# Side-chain substitutions in a minibinder for peptidoglycan-associated lipoprotein

The target is peptidoglycan-associated lipoprotein: MKVLKSTIAAFALLFFTACCSHHKTPGETVETADATSVQELEGKIGDRVFFALNESTLSTEAKNTLARQSEFMKSHPDLKFVIEGHCDERGTREYNLALGERRANSAMNYLISIGADPSKMTPISYGKERPAVVGHDEESWKQNRRAVTVIK

The starting binder is: SKEELKKRIKRLERRKKIVNDIMEILMDLYEESKDDDDEEIEEIFKEMFDALSKILTGIESELEEVEDKYDQ

Predicted starting complex, target first:
């Protein structure tokens, strides 16, 4: 049985003085499958979808992004994901915690409806506690109203 | 009929806009009140956000149902 340390690519590079018999190639500069998967999700596919104020409904653009994520999930059956829900700063912490939960569930439920494996996803809400952009204007707020798919 | 569904969609969208406008005003008022450090005011806002959020999500759910029928 393999034990995957999927998030330690850079750390593994620092401690790679012994030959590793797993799926590593010669050369310490070769990224692990986990690092390549993160780059694909974040760079090619898109790891996040956005919402209007107070909404958890998915736009057409959001659905297109989630469709690409679903194909990525299917092509990586060993990966597990967290679907994070986030809000902008406005309103109470409790309101935004609940709204973030609805956003995470909305994204996850859509992924399930188009074939993603529910056992591979866990929804969570950060409410307004983890802004992507710190600011007090619509340009900042629109970046914070999001659901983000993260590789576990 | 499609005409009846279209009229209902327009009405629901108007209601949604009104509720959102109210919530945005509420957010502004909440921001102004935070420095008062008043537990009763905090609870009032929490209750108002909860109530309006339930109304909004109900409207959104009904919109999805009606729009799905319209496209059939």
């Amino acid at each position: 049985m393999k034990v995957l340390k999927s998030t330690i690519a850079a750390f593994a590079l620092l401690f790679f003085t012994a030959c590793c018999s797993h799926h590593k190639t010669p050369g310490e500069t070769v990224e692990t499958a986990d690092a390549t998967s993160v780059q694909e999700l974040e760079g090619k596919i898109g790891d996040r979808v956005f919402f209007a104020l107070n909404e958890s409904t998915l736009s057409t653009e959001a659905k297109n992004t989630l469709a690409r994520q679903s194909e990525f999930m299917k092509s990586h059956p060993d990966l597990k994901f967290v679907i994070e829900g986030h809000c902008d700063e406005r309103g109470t912490r409790e309101y935004n915690l609940a709204l973030g939960e609805r956003r995470a569930n909305s994204a996850m439920n859509y992924l399930i409806s188009i074939g993603a494996d529910p056992s591979k996803m866990t929804p969570i809400s950060y409410g307004k506690e983890r802004p992507a952009v710190v600011g007090h204007d619509e340009e900042s707020w629109k970046q914070n109203r999001r659901a983000v798919t993260v590789i576990k | 009929s499609k005409e009846e569904l279209k009229k209902r969609i327009k009405r629901l969208e108007r209601r949604k806009k009104i509720v959102n406008d109210i919530m945005e005003i509420l957010m502004d008022l909440y921001e102004e009140s935070k420095d008062d450090d008043d537990e009763e005011i905090e609870e009032i806002f929490k209750e108002m956000f909860d109530a309006l959020s339930k109304i909004l999500t109900g409207i959104e759910s009904e919109l999805e149902e009606v729009e799905d029928k319209y496209d059939q």

The structures and binding outcomes here are all computer predictions, not laboratory measurements.

## The surface around target R90 and Y95

The first variant combines K16Q, M27T and S53D. In the starting binder, K16 forms a salt bridge with target E55, M27 rests against target L53 and R90, and S53 touches target Y95 and hydrogen-bonds to R102. Would these substitutions make binding worse or better?

Prediction: Far worse. No reliable binding position emerges. The lost charge pair, the shorter side chain at 27 and the new charge beside an aromatic ring could each contribute.

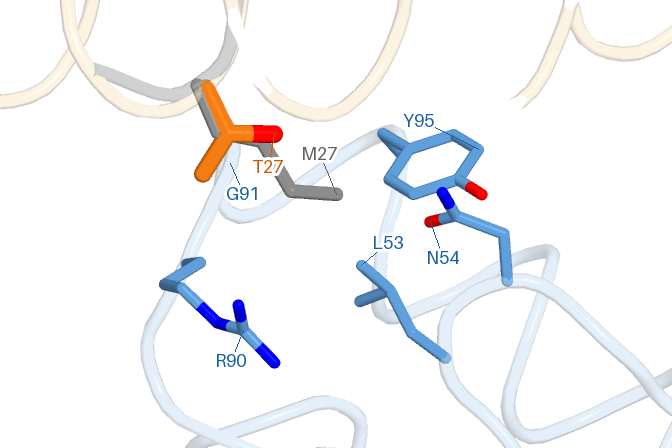
M27T overlaid on the starting pose near target L53 and R90, with the old side chain gray, the new one orange and target residues blue. Only one of the repeated predictions is pictured each time, with dashes for its possible hydrogen bonds; a bond that most other predictions lack is treated as absent in the text.

The starting design remains the parent, the best design so far. M27T now comes with K46V, replacing the methionine on target L53 and R90 and the lysine paired with target E94. Is this variant a stronger or weaker binder?

Prediction: Much weaker, with no dependable placement. Both new side chains are short and branched, and may fall short of their predecessors' partners.

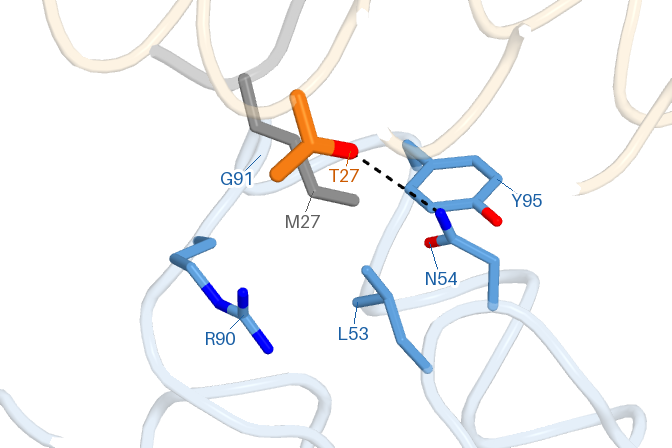
M27T beside target L53, R90 and G91.

Next come E24D, F49M and E60L. Binder E24 touches target L53 and pairs with R90, F49 covers target G91, T92 and Y95, and E60 meets target T57 near the similarly charged E55. Which binds more strongly, variant or parent?

Prediction: The parent, by far. The variant's placement is uncertain. Any relief from charge repulsion at 60 seems outweighed by other losses.

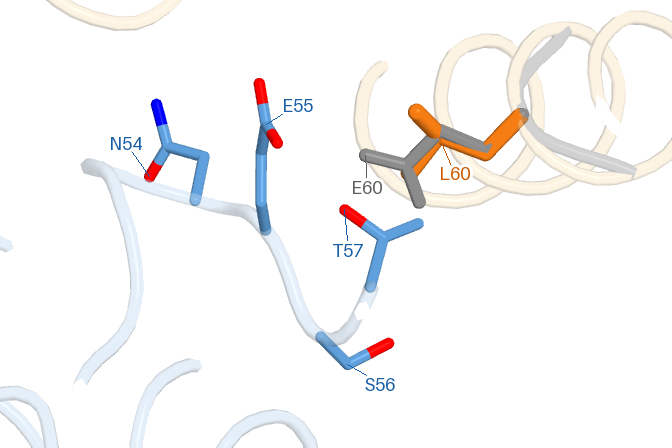
E60L overlaid on the parent's pose near target E55, S56 and T57.

M27T and S53D change the binder's contacts with target L53 and R90, and with target Y95 and R102, this time leaving binder K16 alone. Does binding drop?

Prediction: Yes, steeply, and no convincing complex forms. This pair is therefore damaging even without K16Q.

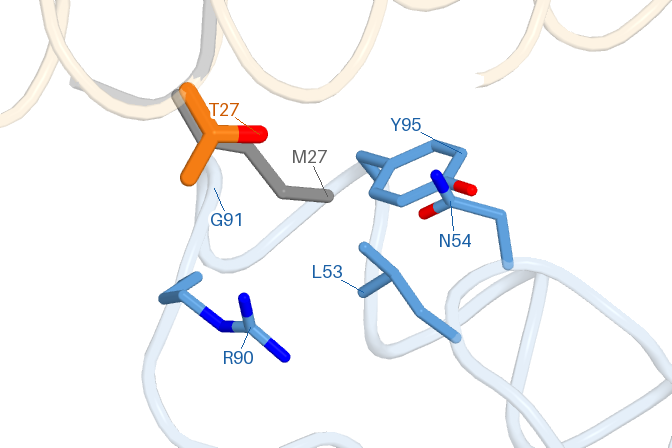
M27T overlaid on the parent's pose between target L53 and R90.

## The target loops at N54 and G91

K16R and M23I both sit in the binder's first helix, where K16 pairs with target E55 and M23 lies against target N54 and Y95. Would binding get worse or better?

Prediction: Better, and this variant becomes the parent. R16 only grazes target E55 and T57, while I23 keeps the N54 contact. Elsewhere, binder M27 reaches target G91 and binder E60 hydrogen-bonds to target S56, so the benefit may come from a subtle reseating of the helices.

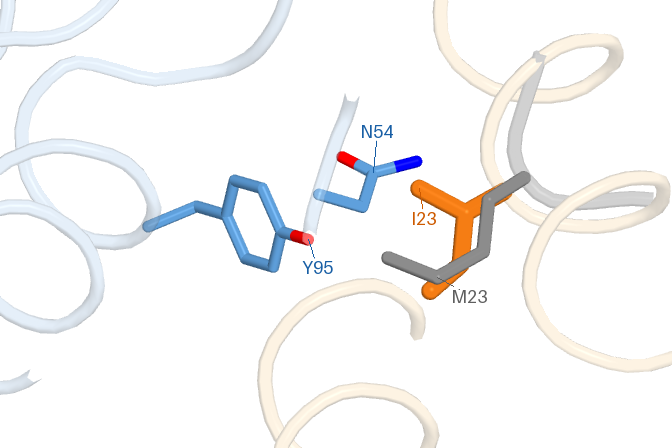
M23I beside target N54 and Y95.

Now take Y30R, K46L and S53L. Binder Y30 lies over target G91 and T92, K46 pairs with target E94, and S53 meets target Y95 and R102. Is the variant stronger or weaker than its parent?

Prediction: Much weaker, with no trustworthy arrangement to inspect. An aromatic ring, a positive charge and a hydroxyl disappear together, so the cause is unresolved.

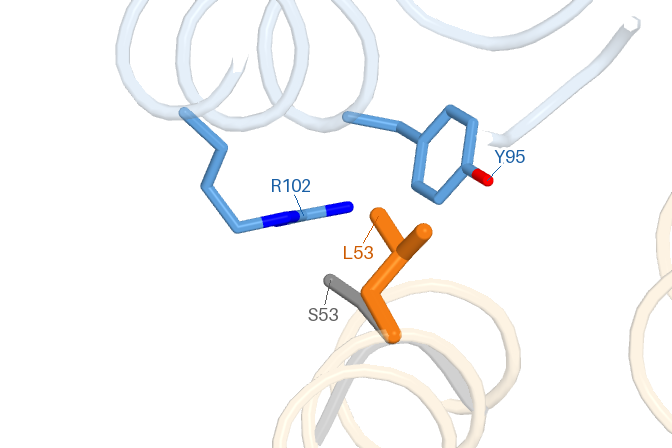
S53L overlaid on the parent's pose near target Y95 and R102.

Another variant carries E24Q, Y30W and T57G. Binder E24 touches target L53 and pairs with R90, Y30 covers target G91 and T92, and the binder's own T57 leans on target R102. Which ranks as the stronger binder, variant or parent?

Prediction: The variant, and all three substitutions carry forward. Q24 keeps target L53 without the salt bridge, and W30 covers the same loop as before. G57 scarcely reaches target R102, but binder S53 gains a backbone hydrogen bond to it. Glycine may make room for that arginine, while tryptophan's broad ring may suit the exposed backbone at target G91.

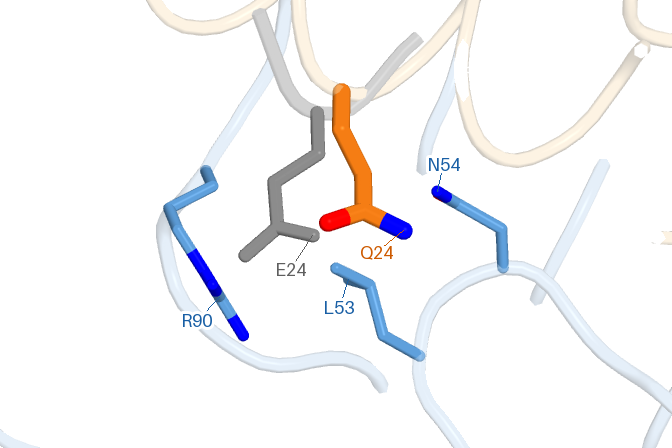
E24Q beside target L53, N54 and R90.

## Along the target helix from Y95 to S113

L26V, E64Q and D68M change three binder residues that have no lasting contact with the target. Does binding drop?

Prediction: No, it climbs, making this the parent. V26 stays out of contact, but Q64 hydrogen-bonds to the backbone of target S106 and M68 rests on target S113. Binder E67 also pairs with target K63, and binder N20 and E60 gain hydrogen bonds. The longer interface plausibly outweighs some lost packing at target L53, N54 and G91.

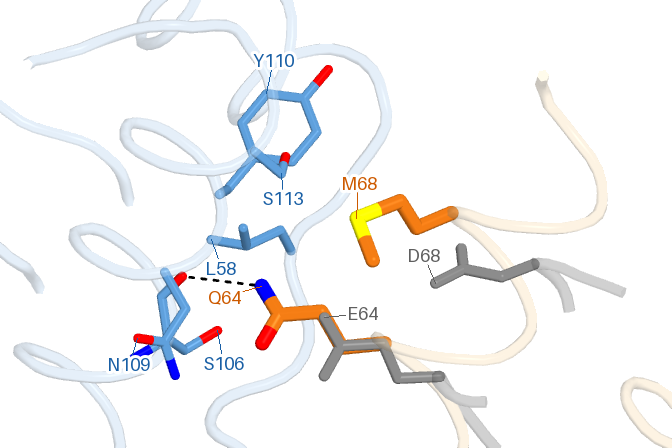
E64Q and D68M near target S106, N109 and S113.

S53D, L56Q and Q64Y all lie on the binder's second helix. S53 meets target Y95 and R102, L56 touches target N54, and Q64 bonds to target S106. Would they make binding worse or better?

Prediction: Far worse, although D53 forms a salt bridge with target R102 and Y64 bonds to the backbone of target N109. Q56 only brushes target N54 and R102, and binder E60 loses its hydrogen bonds to target T57. The new charge pair apparently cannot compensate.

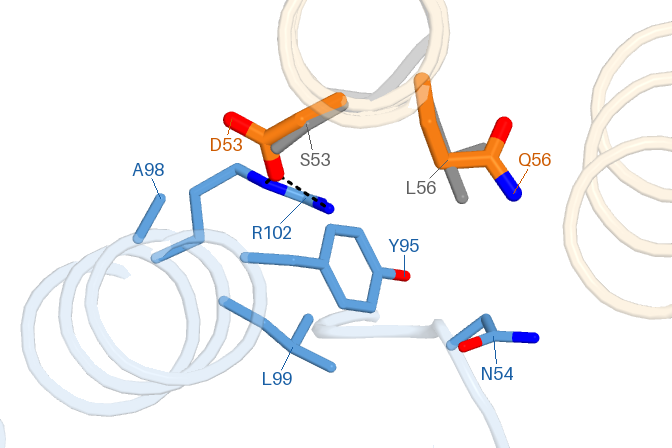
S53D and L56Q among target N54, Y95 and R102.

## Between target N54 and R102

Consider N20Q with L56T. Binder N20 hydrogen-bonds to target N54, E55 and the L53 backbone, while binder L56 sits against target N54. Is this a stronger or weaker binder?

Prediction: Much weaker. Q20 touches target N54 and bonds to its backbone, but the original network is gone, and T56 shifts to target R102. Binder R16 and Q24 also lose packing. Glutamine's extra carbon may put its amide out of register with the loop.

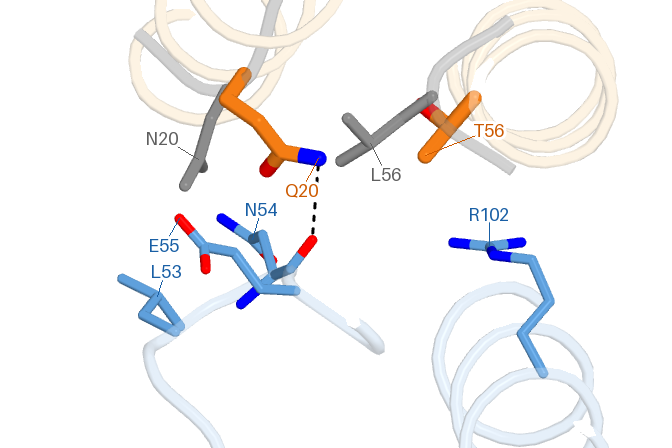
N20Q and L56T near target L53, N54, E55 and R102.

S53Q and M68N replace the serine that meets target Y95 and R102 and the methionine on target S113. Which binds more strongly, variant or parent?

Prediction: The parent. Q53 keeps serine's partners, adds contact with target A98 and bonds to the backbone of target Y95 and L99, while N68 merely skims target Y110 and S113. Lost methionine packing or the cost of fitting glutamine may outweigh the added contacts.

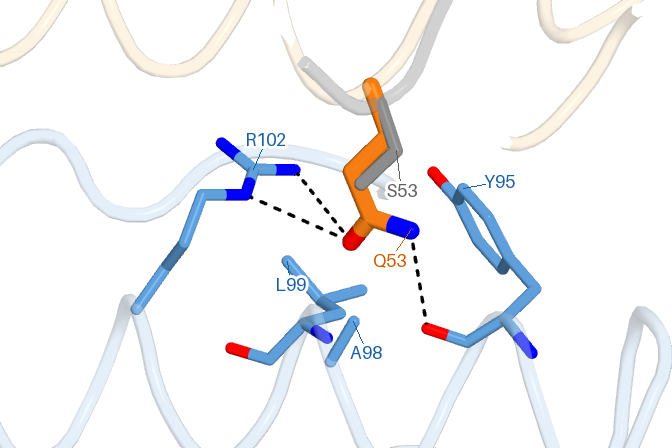
S53Q among target Y95, A98, L99 and R102.

N20I, S53G and L56I alter, respectively, the hydrogen bonds to target L53 through E55, the contacts with target Y95 and R102, and the packing against target N54. Does binding drop?

Prediction: Yes, sharply. I20 hardly reaches the loop, G53 just grazes target Y95, and I56 turns to target R102. Losing the side-chain hydrogen bonds at 20 and 53 is a likely cause.

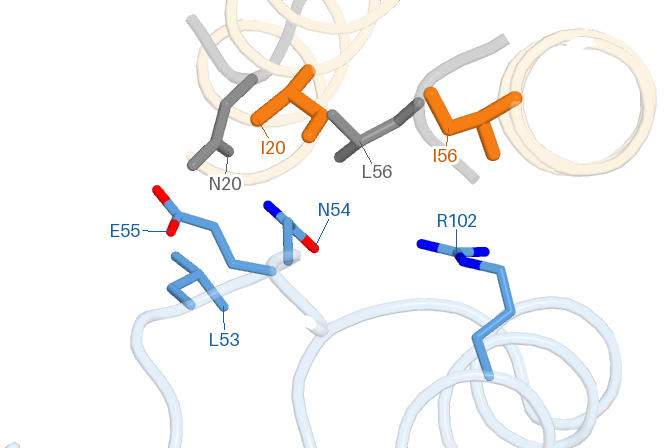
N20I and L56I near target N54, E55 and R102.

F49W, S53G and L56K come next. Binder F49 lies on target T92 and Y95, S53 meets target Y95 and R102, and L56 touches target N54. Would binding be worse or better?

Prediction: Far worse, with no well-defined complex. Tryptophan might crowd the site, glycine might loosen the helix, or lysine might repel target R102.

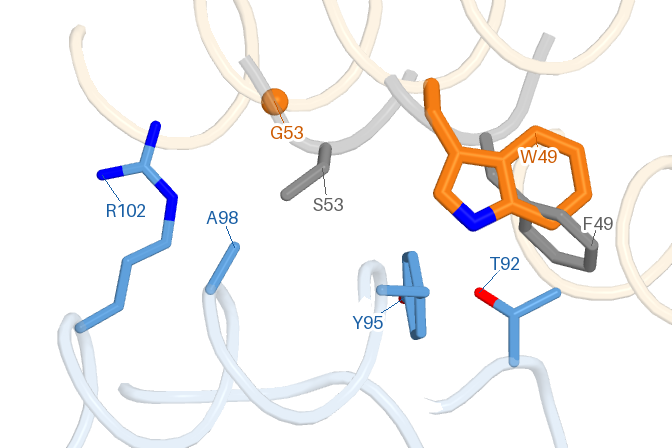
F49W and S53G near target T92, Y95 and R102.

N20D, F49K and L56G replace the amide bonded to target L53 through E55, the ring on target T92 and Y95, and the leucine against target N54. Is the result stronger or weaker?

Prediction: Much weaker, and its position is unresolved. Aspartate cannot donate hydrogen bonds as asparagine does, and the other substitutions give up hydrophobic surface. Either could matter.

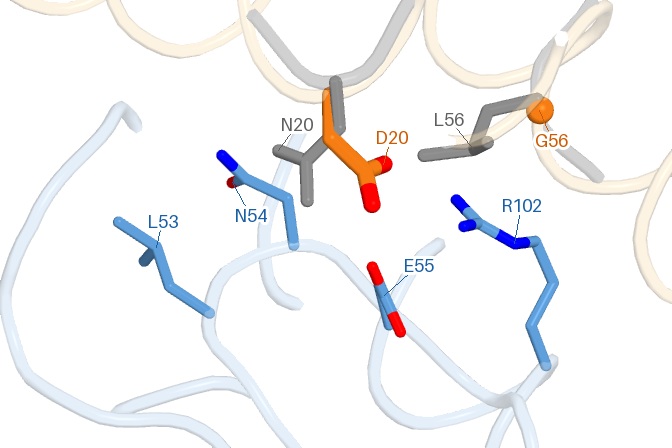
N20D and L56G overlaid on the parent's pose near target L53, N54 and E55.

## The target loops at E55 and R90

Now try I23F, E60R and M68T. Binder I23 touches target N54, and M68 touches target S113. Binder E60 sits near target E55, hydrogen-bonds to target S56 and T57, and pairs with target R102. Does variant or parent bind more strongly?

Prediction: The parent, by a wide margin. The variant finds no reliable placement. Reversing the charge at 60 may turn attraction to target R102 into repulsion, though the other substitutions could share responsibility.

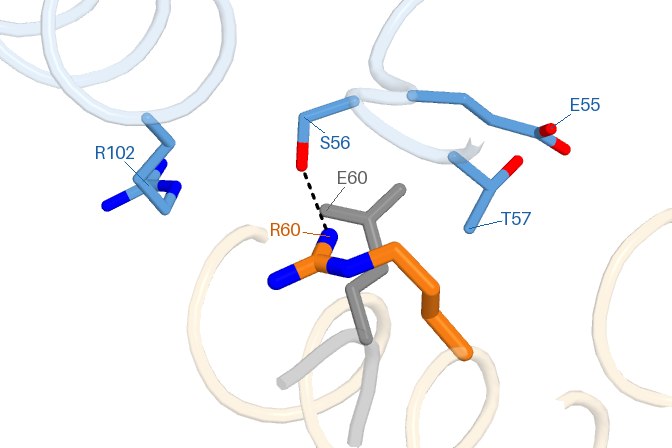
E60R among target E55, S56, T57 and R102.

Next are I18A, M27T and W30Y. Binder I18 has no regular target partner, M27 touches target N54, R90 and Y95, and W30 covers target G91 and T92. Does binding drop?

Prediction: Yes, a long way. A18 stays out of contact and Y30 covers the same loop, but T27 retains only target R90. Binder E31 gains contacts nearby, while N20 loses bonds to target L53 and N54. Methionine may help seat the helix across both loops, consistent with the poor showing of every M27T variant.

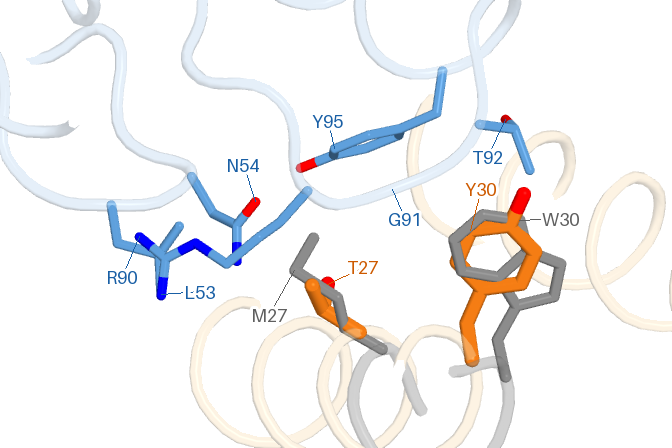
M27T and W30Y near target N54, R90, G91 and T92.

Take R16Q, K54V and L56M. Binder R16 touches target E55 and hydrogen-bonds to target T57, K54 has no persistent contact, and L56 rests on target N54. Would these make binding worse or better?

Prediction: Better, and all three are kept. Q16 preserves arginine's contacts, V54 stays off the target, and M56 lies against target R102. Binder E60 trades a backbone hydrogen bond to target T57 for packing, and its charge no longer sits close to target E55. Unsuccessful variants also showed R102 packing from position 56 and that charge relief, so the contacts do not fully explain the gain.

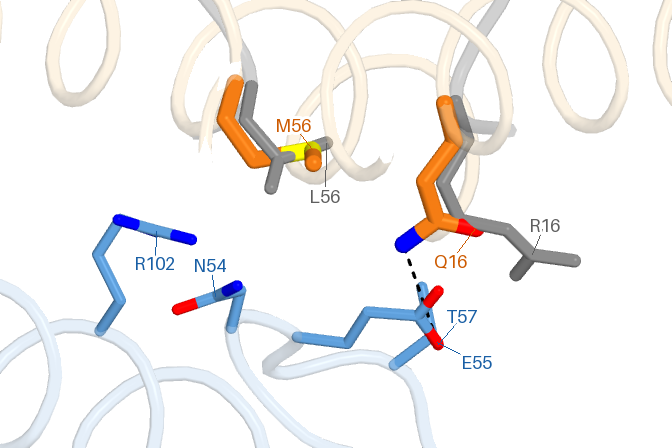
R16Q and L56M near target N54, E55, T57 and R102.

## The whole interface

That last variant is the best overall, predicted to bind far better than the start and with a confidently modelled interface: SKEELKKRIKRLERRQKIVNDIIQIVMDLWEESKDDDDEEIEEIFKEMFDALSVIMGGIESELQEVEMKYDQ

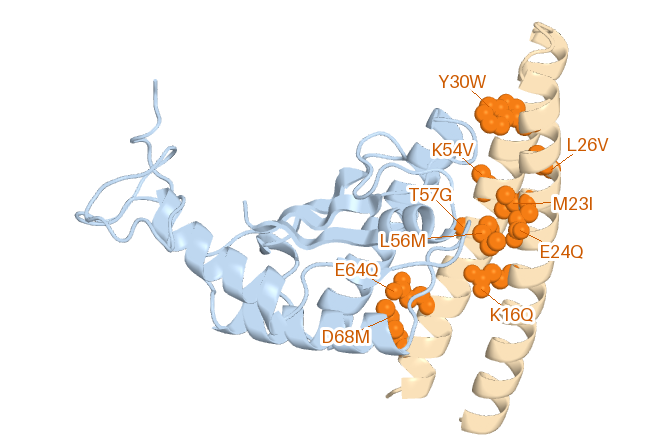
The final complex, with the target pale blue, the binder pale orange and side chains that differ from the start as orange spheres.

Substitutions always came in groups, so preferences at single positions are inferences. On the binder's first helix, the predictions favor asparagine at 20 to hydrogen-bond with target L53 through E55, supported by Q16, I23 and Q24. They also favor a long, flexible methionine at 27 against target R90 and an aromatic ring at 30 over target G91 and T92.

On the second helix, they favor lysine at 46 for target E94, phenylalanine at 49 and a small serine at 53 for target Y95, and methionine or leucine at 56. Glutamate at 60 links target S56 and R102, while binder Q64, E67 and M68 extend the interface to target S106, K63 and S113, respectively.

The predictions disfavor variants that shorten binder M27 to threonine, replace N20, K46, F49, S53 or E60, or put a polar, beta-branched or glycine residue at 56, even when new contacts appear in exchange.